# Side-chain requirements of a minibinder against a JmjC domain-containing protein

The target is a eukaryotic JmjC domain-containing protein.

Target sequence: MKLLTLEQFIEKHILSSNDTVGYLAQHQLFDQIPELKKDICIPEYCCLSKNDETFSEPDINAWFGPRGTITPLHYDPKHNLLSQVVGRKKILLYSPEDSLNLYPHDSKMLHNTARVDPQAPNFQNFPRYKLAKCYQCILYPGEMLYIPPKWWHYVKSMDISFSVSFWWE

Starting binder sequence: MVSIDIKEKERDGQKYYDVIIIYKGKQFNVTILGLIPKFRPENGPATLKEQLDVVEIIRKVIEYIKSQ

This is the structural model for those sequences.
């Protein structure tokens, strides 16, 4: 019996594989570790980076979650490549030029997070949200989405979902 | 060698681009809406290196589109 860390599984079957075998092996992982369905993010794995300090190598994070998992509307300062492996994700995107229309939190810790909830917008409290241009897509298995720095995004899992994000400067 | 084919399209008054990139013999189908690219390999999964190389190619395509 062979046990793999999540990182080893992703590297062997998802990141370097050119076939569908890695996708099927992931289904077995979900069956073997059902508690991962409760974790929409695996923070320890999401923080992994190459130890050699090369600034050109991406940080790699994995996202496991049940249907309906939400990543609230926010932006990141880095380049982001979102690679969808299992399930579908609905993604809402907004240009940095719309930042004031999304009502970012005032605090330094949360300034990259919007107070607007796109799923249930409160137009009385956030009237400028009507001015924001929303780009929407559904990300299917095998597809990748490039999100440039400072672009706002909101992500909802439409199915049990496994995705891998790559961030770099 | 890289081959790039760009087709401008419109849906409901919104401009978007369908782009086909051939990179090292592999085809990537790209849709660019609002300068945000979504893409996939046509013939099976791409390696991480291939994905990142294609992102850099797509970013150059976007700069070309913006210059038009």

Every structure and binding effect described here is a computational prediction, not a measurement.

## The fourth strand and its surroundings

In trial 1, Gln14Trp, Pro37Val and Leu52Val, introduced together, are predicted to impair binding severely relative to the starting design, which is the initial reference. In the reference, Pro37 on the binder's fourth strand makes a backbone hydrogen bond with target Tyr146, Leu52 on its helix rests against target Pro58 and Trp168, and Gln14 on its second strand grazes target Lys133. The variant cannot be placed reliably on the target, so the responsible mutation is unknown.

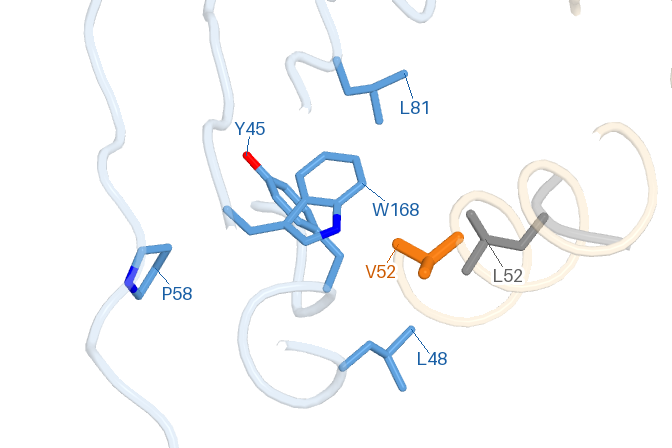
Leu52Val near target Pro58, Leu81 and Trp168, with the old side chain in gray, the new one in orange and target residues in blue. Each close-up shows one of several predicted models, with close polar atoms joined by dashes; the text goes by what most predictions agree on, which may be fewer bonds.

In trial 2, Phe39Ser and Arg59Glu are expected to render the binder far less potent than the reference. Phe39 ordinarily covers target Leu81 and Met144 and pairs with the latter's backbone, while Arg59 on the helix lies against target Tyr146. No dependable complex emerges, perhaps because serine cannot cover the hydrophobic patch or because glutamate suits the aromatic ring poorly.

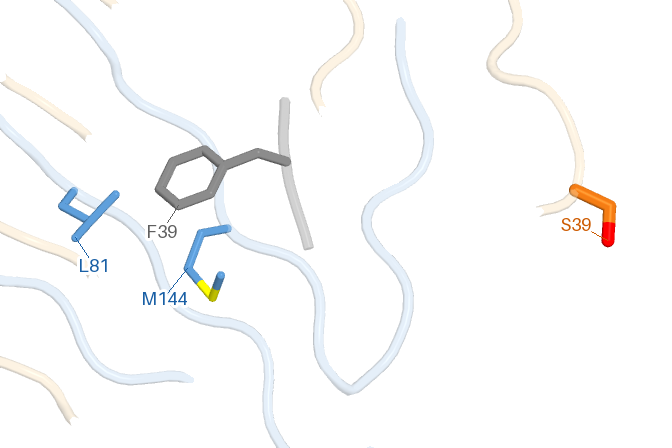
Phe39Ser beside target Leu81 and Met144, with the variant superimposed on the reference pose.

Gly44Tyr and Thr47Val, in trial 3, are expected to weaken the complex greatly. Neither original loop residue touches the target consistently, and the variant has no trustworthy placement, so contacts do not explain the result. The loop leading into the helix may need glycine's flexibility or threonine's hydroxyl group.

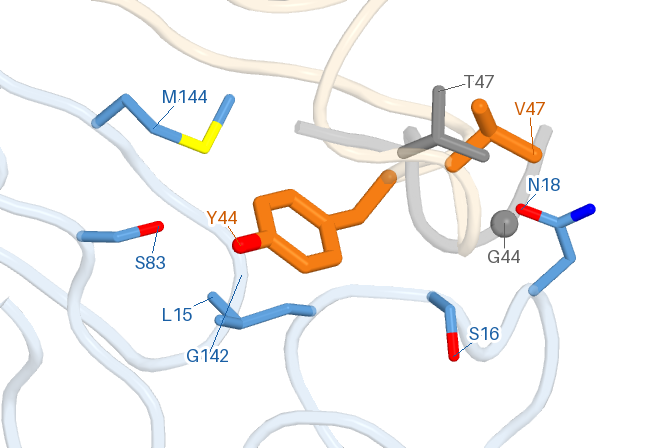
Gly44Tyr and Thr47Val overlaid on the reference pose, with target Leu15, Ser83 and Met144.

Trial 4 places Pro37Ala and Pro41Val in the fourth strand, and predicted binding strengthens. Ala37 gives up proline's packing against target Tyr146 but keeps the backbone hydrogen bond, while Val41 only brushes target Met144. Binder Leu35 gains contact with target Trp151, and binder Ile36 loses target Leu145. Proline lacks an amide hydrogen and fits strands poorly, so either replacement may relieve the backbone. This variant becomes the reference.

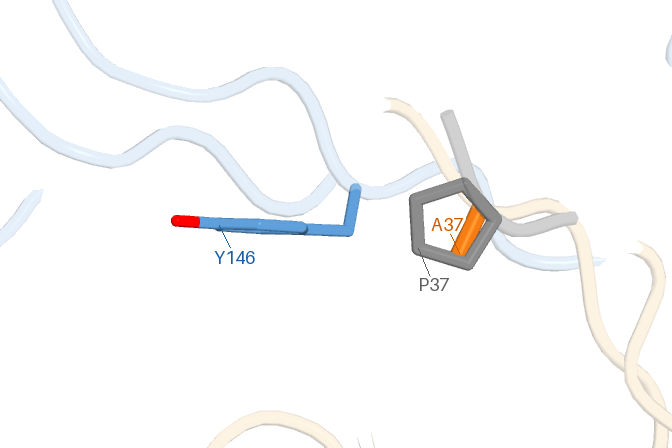
Pro37Ala next to target Tyr146.

For trial 5, the calculations indicate that Ile36Phe and Lys38Trp strongly disfavor complex formation. Phe36 retains isoleucine's contacts with target Leu93, Pro148 and Trp151 and adds Tyr135 and Leu145. Trp38 lies against target Cys137 and Leu145, but forfeits lysine's salt bridge to target Glu143 and its hydrogen bond to the backbone of target Ile138. These polar losses plausibly outweigh the added packing, although phenylalanine could also be too bulky.

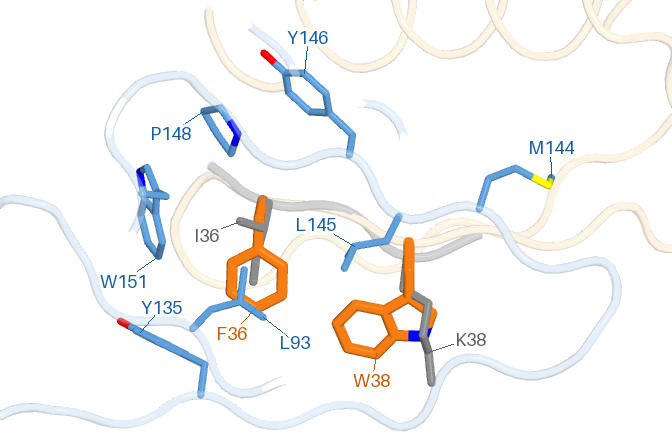
Ile36Phe and Lys38Trp near target Leu93, Tyr135, Leu145 and Trp151, with the old binder superimposed on the new pose.

## The flanking loop and the helix

When introduced in trial 6, Phe28Trp, Gly34Ala and Leu35Ala are predicted to improve binding. Trp28, on the third strand, reaches target Met144, whereas phenylalanine had no lasting contact. In the following loop, Ala34 meets target Tyr135 and Trp151, where glycine only skimmed the tyrosine, and Ala35 preserves leucine's contact with target Trp151. The added nonpolar packing may explain the gain, though no mutation is tested alone. All three pass into the new reference.

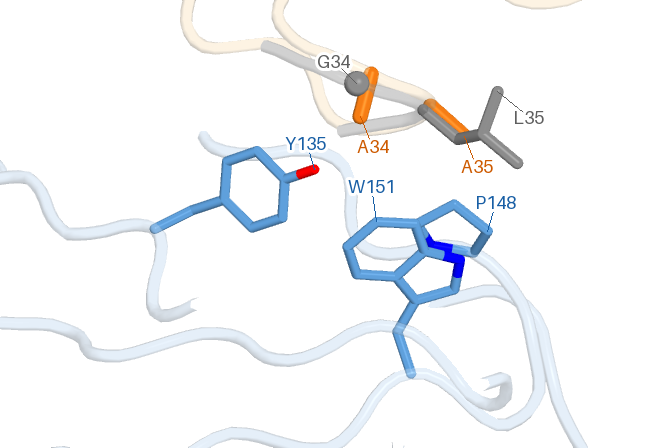
Leu35Ala and Gly34Ala with target Tyr135, Pro148 and Trp151.

In trial 7, Ala34Trp, Leu52Tyr and Arg59Leu are predicted to render the binder much less potent. Trp34 touches the same residues as alanine. On the helix, Tyr52 keeps target Trp168 and adds Tyr45 and Phe166, while Leu59 keeps target Tyr146 but loses His79. The binder shifts and its Ile36 leaves target Pro148, suggesting that the larger rings are accommodated only by displacement.

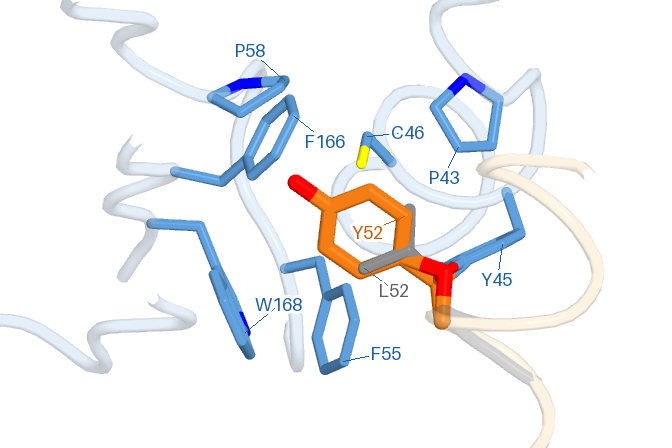
Leu52Tyr among target Tyr45, Pro58, Phe166 and Trp168, with the old binder overlaid on the new pose.

## The strand pairing along target Glu143 to Tyr146

Phe39Tyr and Arg40Asn, in trial 8, are expected to weaken the complex substantially. Tyr39 touches target Gly142 and Met144 but loses target Leu81 and the backbone bond to the methionine. Arg40 forms a salt bridge with target Glu143 in the reference, whereas the short, neutral Asn40 makes no persistent contact. The binder moves, and its Trp28 and Ile36 also lose packing. Either mutation could be loosening the strand.

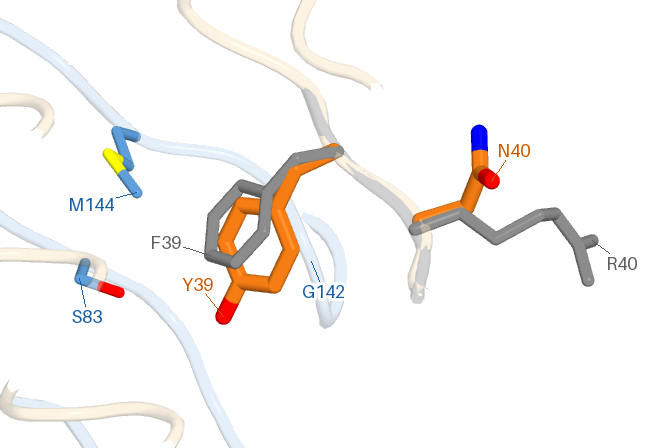
Phe39Tyr and Arg40Asn near target Ser83, Gly142 and Met144, with the old binder placed on the new pose.

Trial 9 combines Lys38Asn with Phe39Tyr, and modelled binding weakens sharply. Here Tyr39 retains phenylalanine's contacts, although binder Trp28 leaves target Met144. Asn38 touches only target Leu145, losing lysine's salt bridge, its hydrogen bond and its packing along target Cys137 and Leu139. Lysine's length and charge therefore seem important, but a cost from tyrosine cannot be excluded.

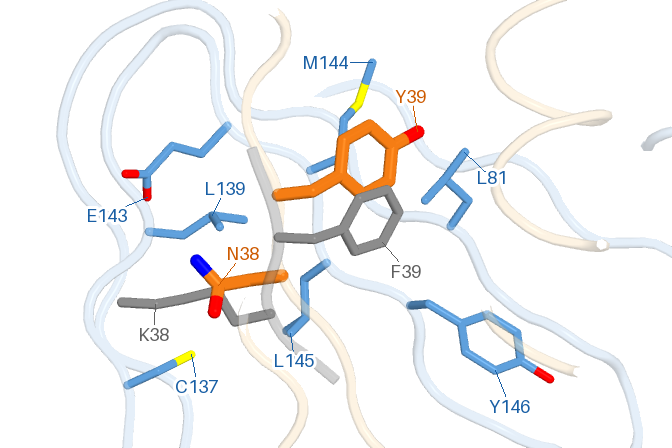
Lys38Asn and Phe39Tyr with target Leu81, Glu143, Met144 and Leu145.

For trial 10, the calculations indicate that Ala37Gly and Arg59Glu heavily disfavor complex formation. In the reference, Ala37 bonds to the backbone of target Tyr146, and Arg59 lies against that residue and target His79. The variant's position is uncertain. Glycine may make the strand too flexible, and the charge reversal, shared with trial 2, may also contribute.

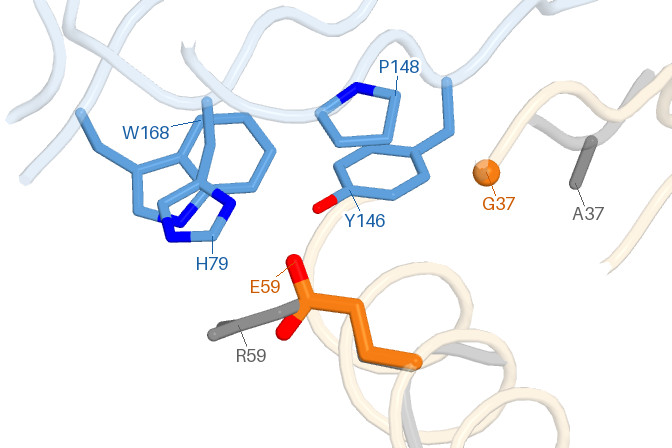
Arg59Glu and Ala37Gly superimposed on the reference pose, near target His79, Tyr146 and Pro148.

When introduced in trial 11, Ile36Asp, Phe39Glu and Ile62Thr are predicted to impair binding severely. Ile36 normally sits among target Leu93, Tyr135, Pro148 and Trp151, Phe39 covers target Leu81 and Met144, and Ile62 on the helix meets target Tyr146. No reliable arrangement is found for the variant, consistent with the cost of burying carboxylates against nonpolar surfaces.

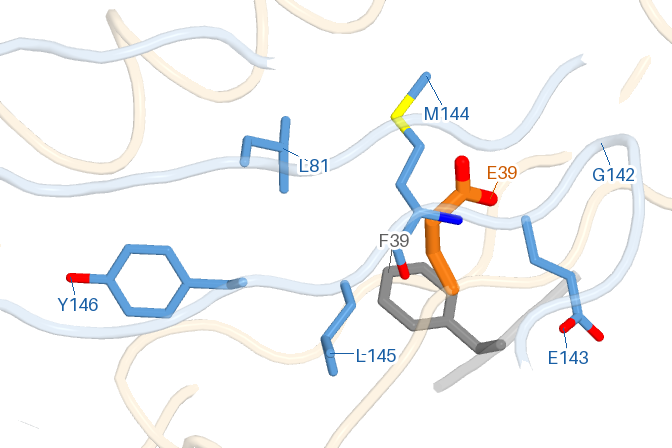
Phe39Glu with target Leu81, Glu143 and Met144.

In trial 12, Ala35Val, Phe39Tyr and Arg40Gln are expected to render the binder less potent than the reference. Val35 adds contact with target Pro148, and Tyr39 keeps phenylalanine's interactions. Gln40 still touches target Glu143 but cannot form a salt bridge. The binder repositions, and its Trp28 and Gln51 both leave target Met144. The lost charge pair and the new hydroxyl beside a hydrophobic patch are both plausible causes.

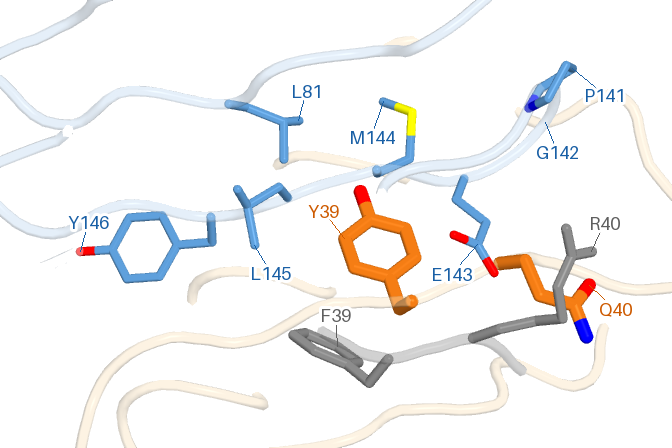
Phe39Tyr and Arg40Gln beside target Leu81, Glu143 and Met144.

## The helix face and the surface around target Tyr135 and Tyr146

Ala34Gly and Gln51Val, in trial 13, are expected to leave the strength of the complex about unchanged. Val51 on the helix touches target Met144 as glutamine did, while Gly34 loses target Trp151 and only grazes Tyr135. The binder shifts, and its Gln14, Trp28 and Leu33 lose contacts too. These losses do not account for the neutral outcome, and the reference is retained.

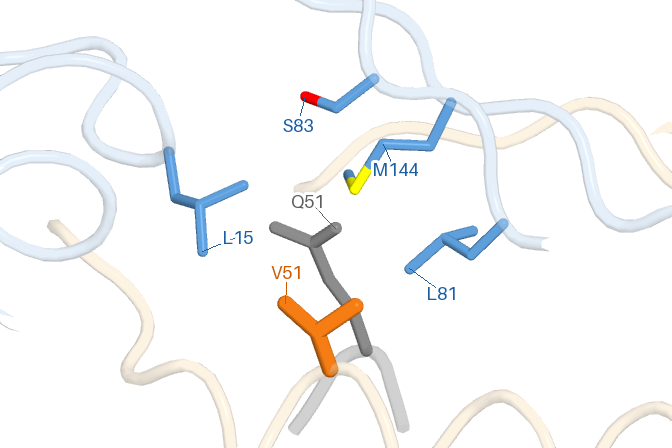
Gln51Val among target Leu15, Leu81, Ser83 and Met144.

Trial 14 places Leu33Val and Arg59Val in the binder, and computed binding strengthens. Val33, on the third strand, maintains contact with target Tyr135, and Val59 keeps target Tyr146 while releasing His79. Along the helix, binder Gln51 gains a hydrogen bond to target Ser83, and binder Leu52 exchanges target Trp168 for Phe166. Valine's preference for strands may help at position 33, or its compactness at position 59 may let the helix settle. The variant becomes the reference.

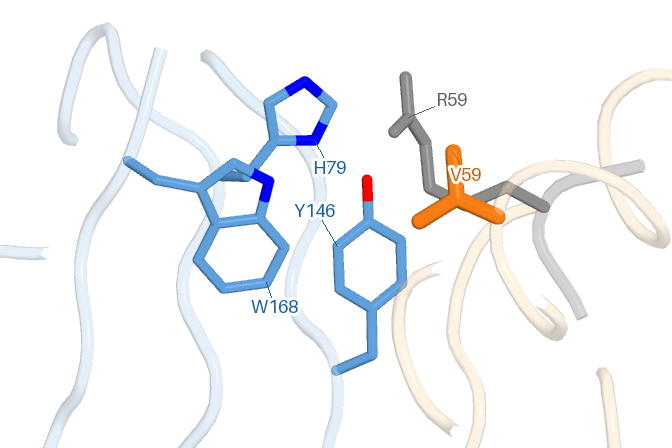
Arg59Val with target His79, Tyr146 and Trp168.

For trial 15, the calculations indicate that Ala37Phe and Glu42Lys strongly disfavor complex formation. Phe37 keeps the backbone bond to target Tyr146 and adds packing against it, but binder Trp28, Ala34 and Lys38 lose target Met144, Trp151 and Cys137, respectively. Loop position 42 has no stable contact with either side chain. The ring may disturb the surrounding fit, although an indirect effect of the charge reversal remains possible.

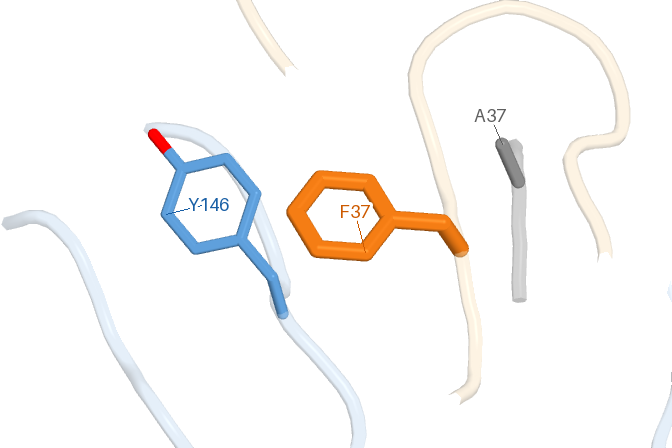
Ala37Phe beside target Tyr146.

When introduced in trial 16, Ala34Met, Val59Tyr and Ile62Tyr are predicted to impair binding greatly. Met34 reaches the same partners as alanine. Val59 and Ile62 both rest on target Tyr146, whereas neither replacement engages the target steadily, suggesting that the rings fit poorly there. The binder also loses the salt bridge from its Arg40, the hydrogen bond from its Gln14 and the packing of its Trp28.

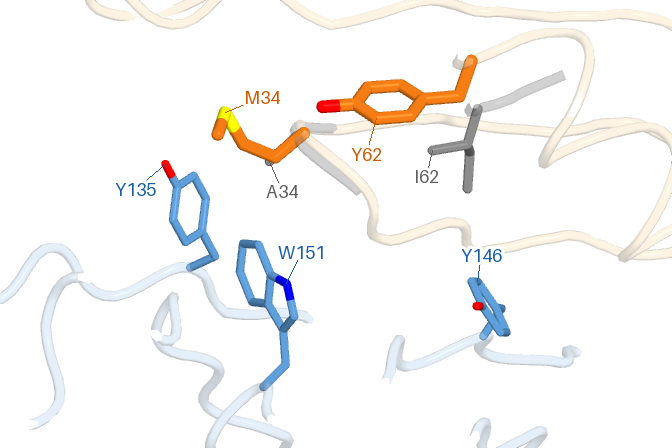
Ala34Met and Ile62Tyr near target Tyr135, Tyr146 and Trp151.

## The interface as a whole

The best design is that of trial 14, which is predicted to bind far better than the starting binder. It carries Phe28Trp, Leu33Val, Gly34Ala, Leu35Ala, Pro37Ala, Pro41Val and Arg59Val.

Final binder sequence: MVSIDIKEKERDGQKYYDVIIIYKGKQWNVTIVAAIAKFRVENGPATLKEQLDVVEIIVKVIEYIKSQ

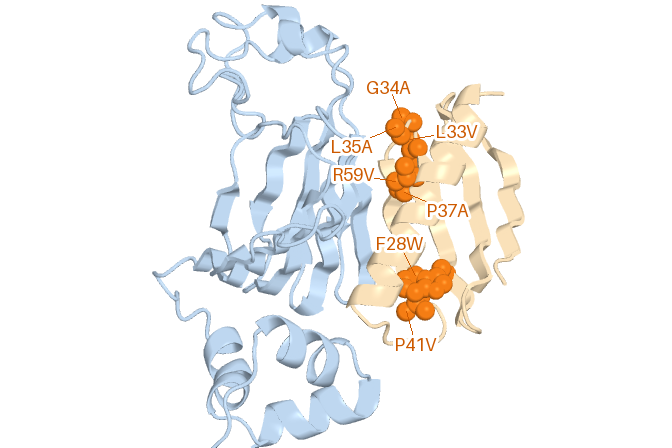
The final complex, with the target in pale blue, the binder in pale orange and side chains that differ from the start as orange spheres.

Because every trial combines mutations, preferences at single positions remain inferences. The predictions favor a binder strand that pairs with the backbone of target Tyr146 and Met144 through a small Ala37 and a hydrophobic Phe39. Beside these, they favor aliphatic Ile36 against target Leu93, Tyr135 and Trp151, and long, positive side chains at binder positions 38 and 40 for target Glu143.

Around this strand, the favored binder has compact nonpolar residues at positions 33 to 35 and a tryptophan at 28 that reaches target Met144. Its helix presents Leu48 and Leu52 to target Phe166, and Val55, Val59 and Ile62 to target Tyr146.

The predictions disfavor combinations that remove the charge at binder position 38 or 40, put polar groups at 36 or 39, place glutamate at 59, or replace Gly44 and Thr47 in the loop. They also disfavor those with aromatic bulk at 34, 36, 37, 52, 59 or 62, even where the larger side chain touches more of the target.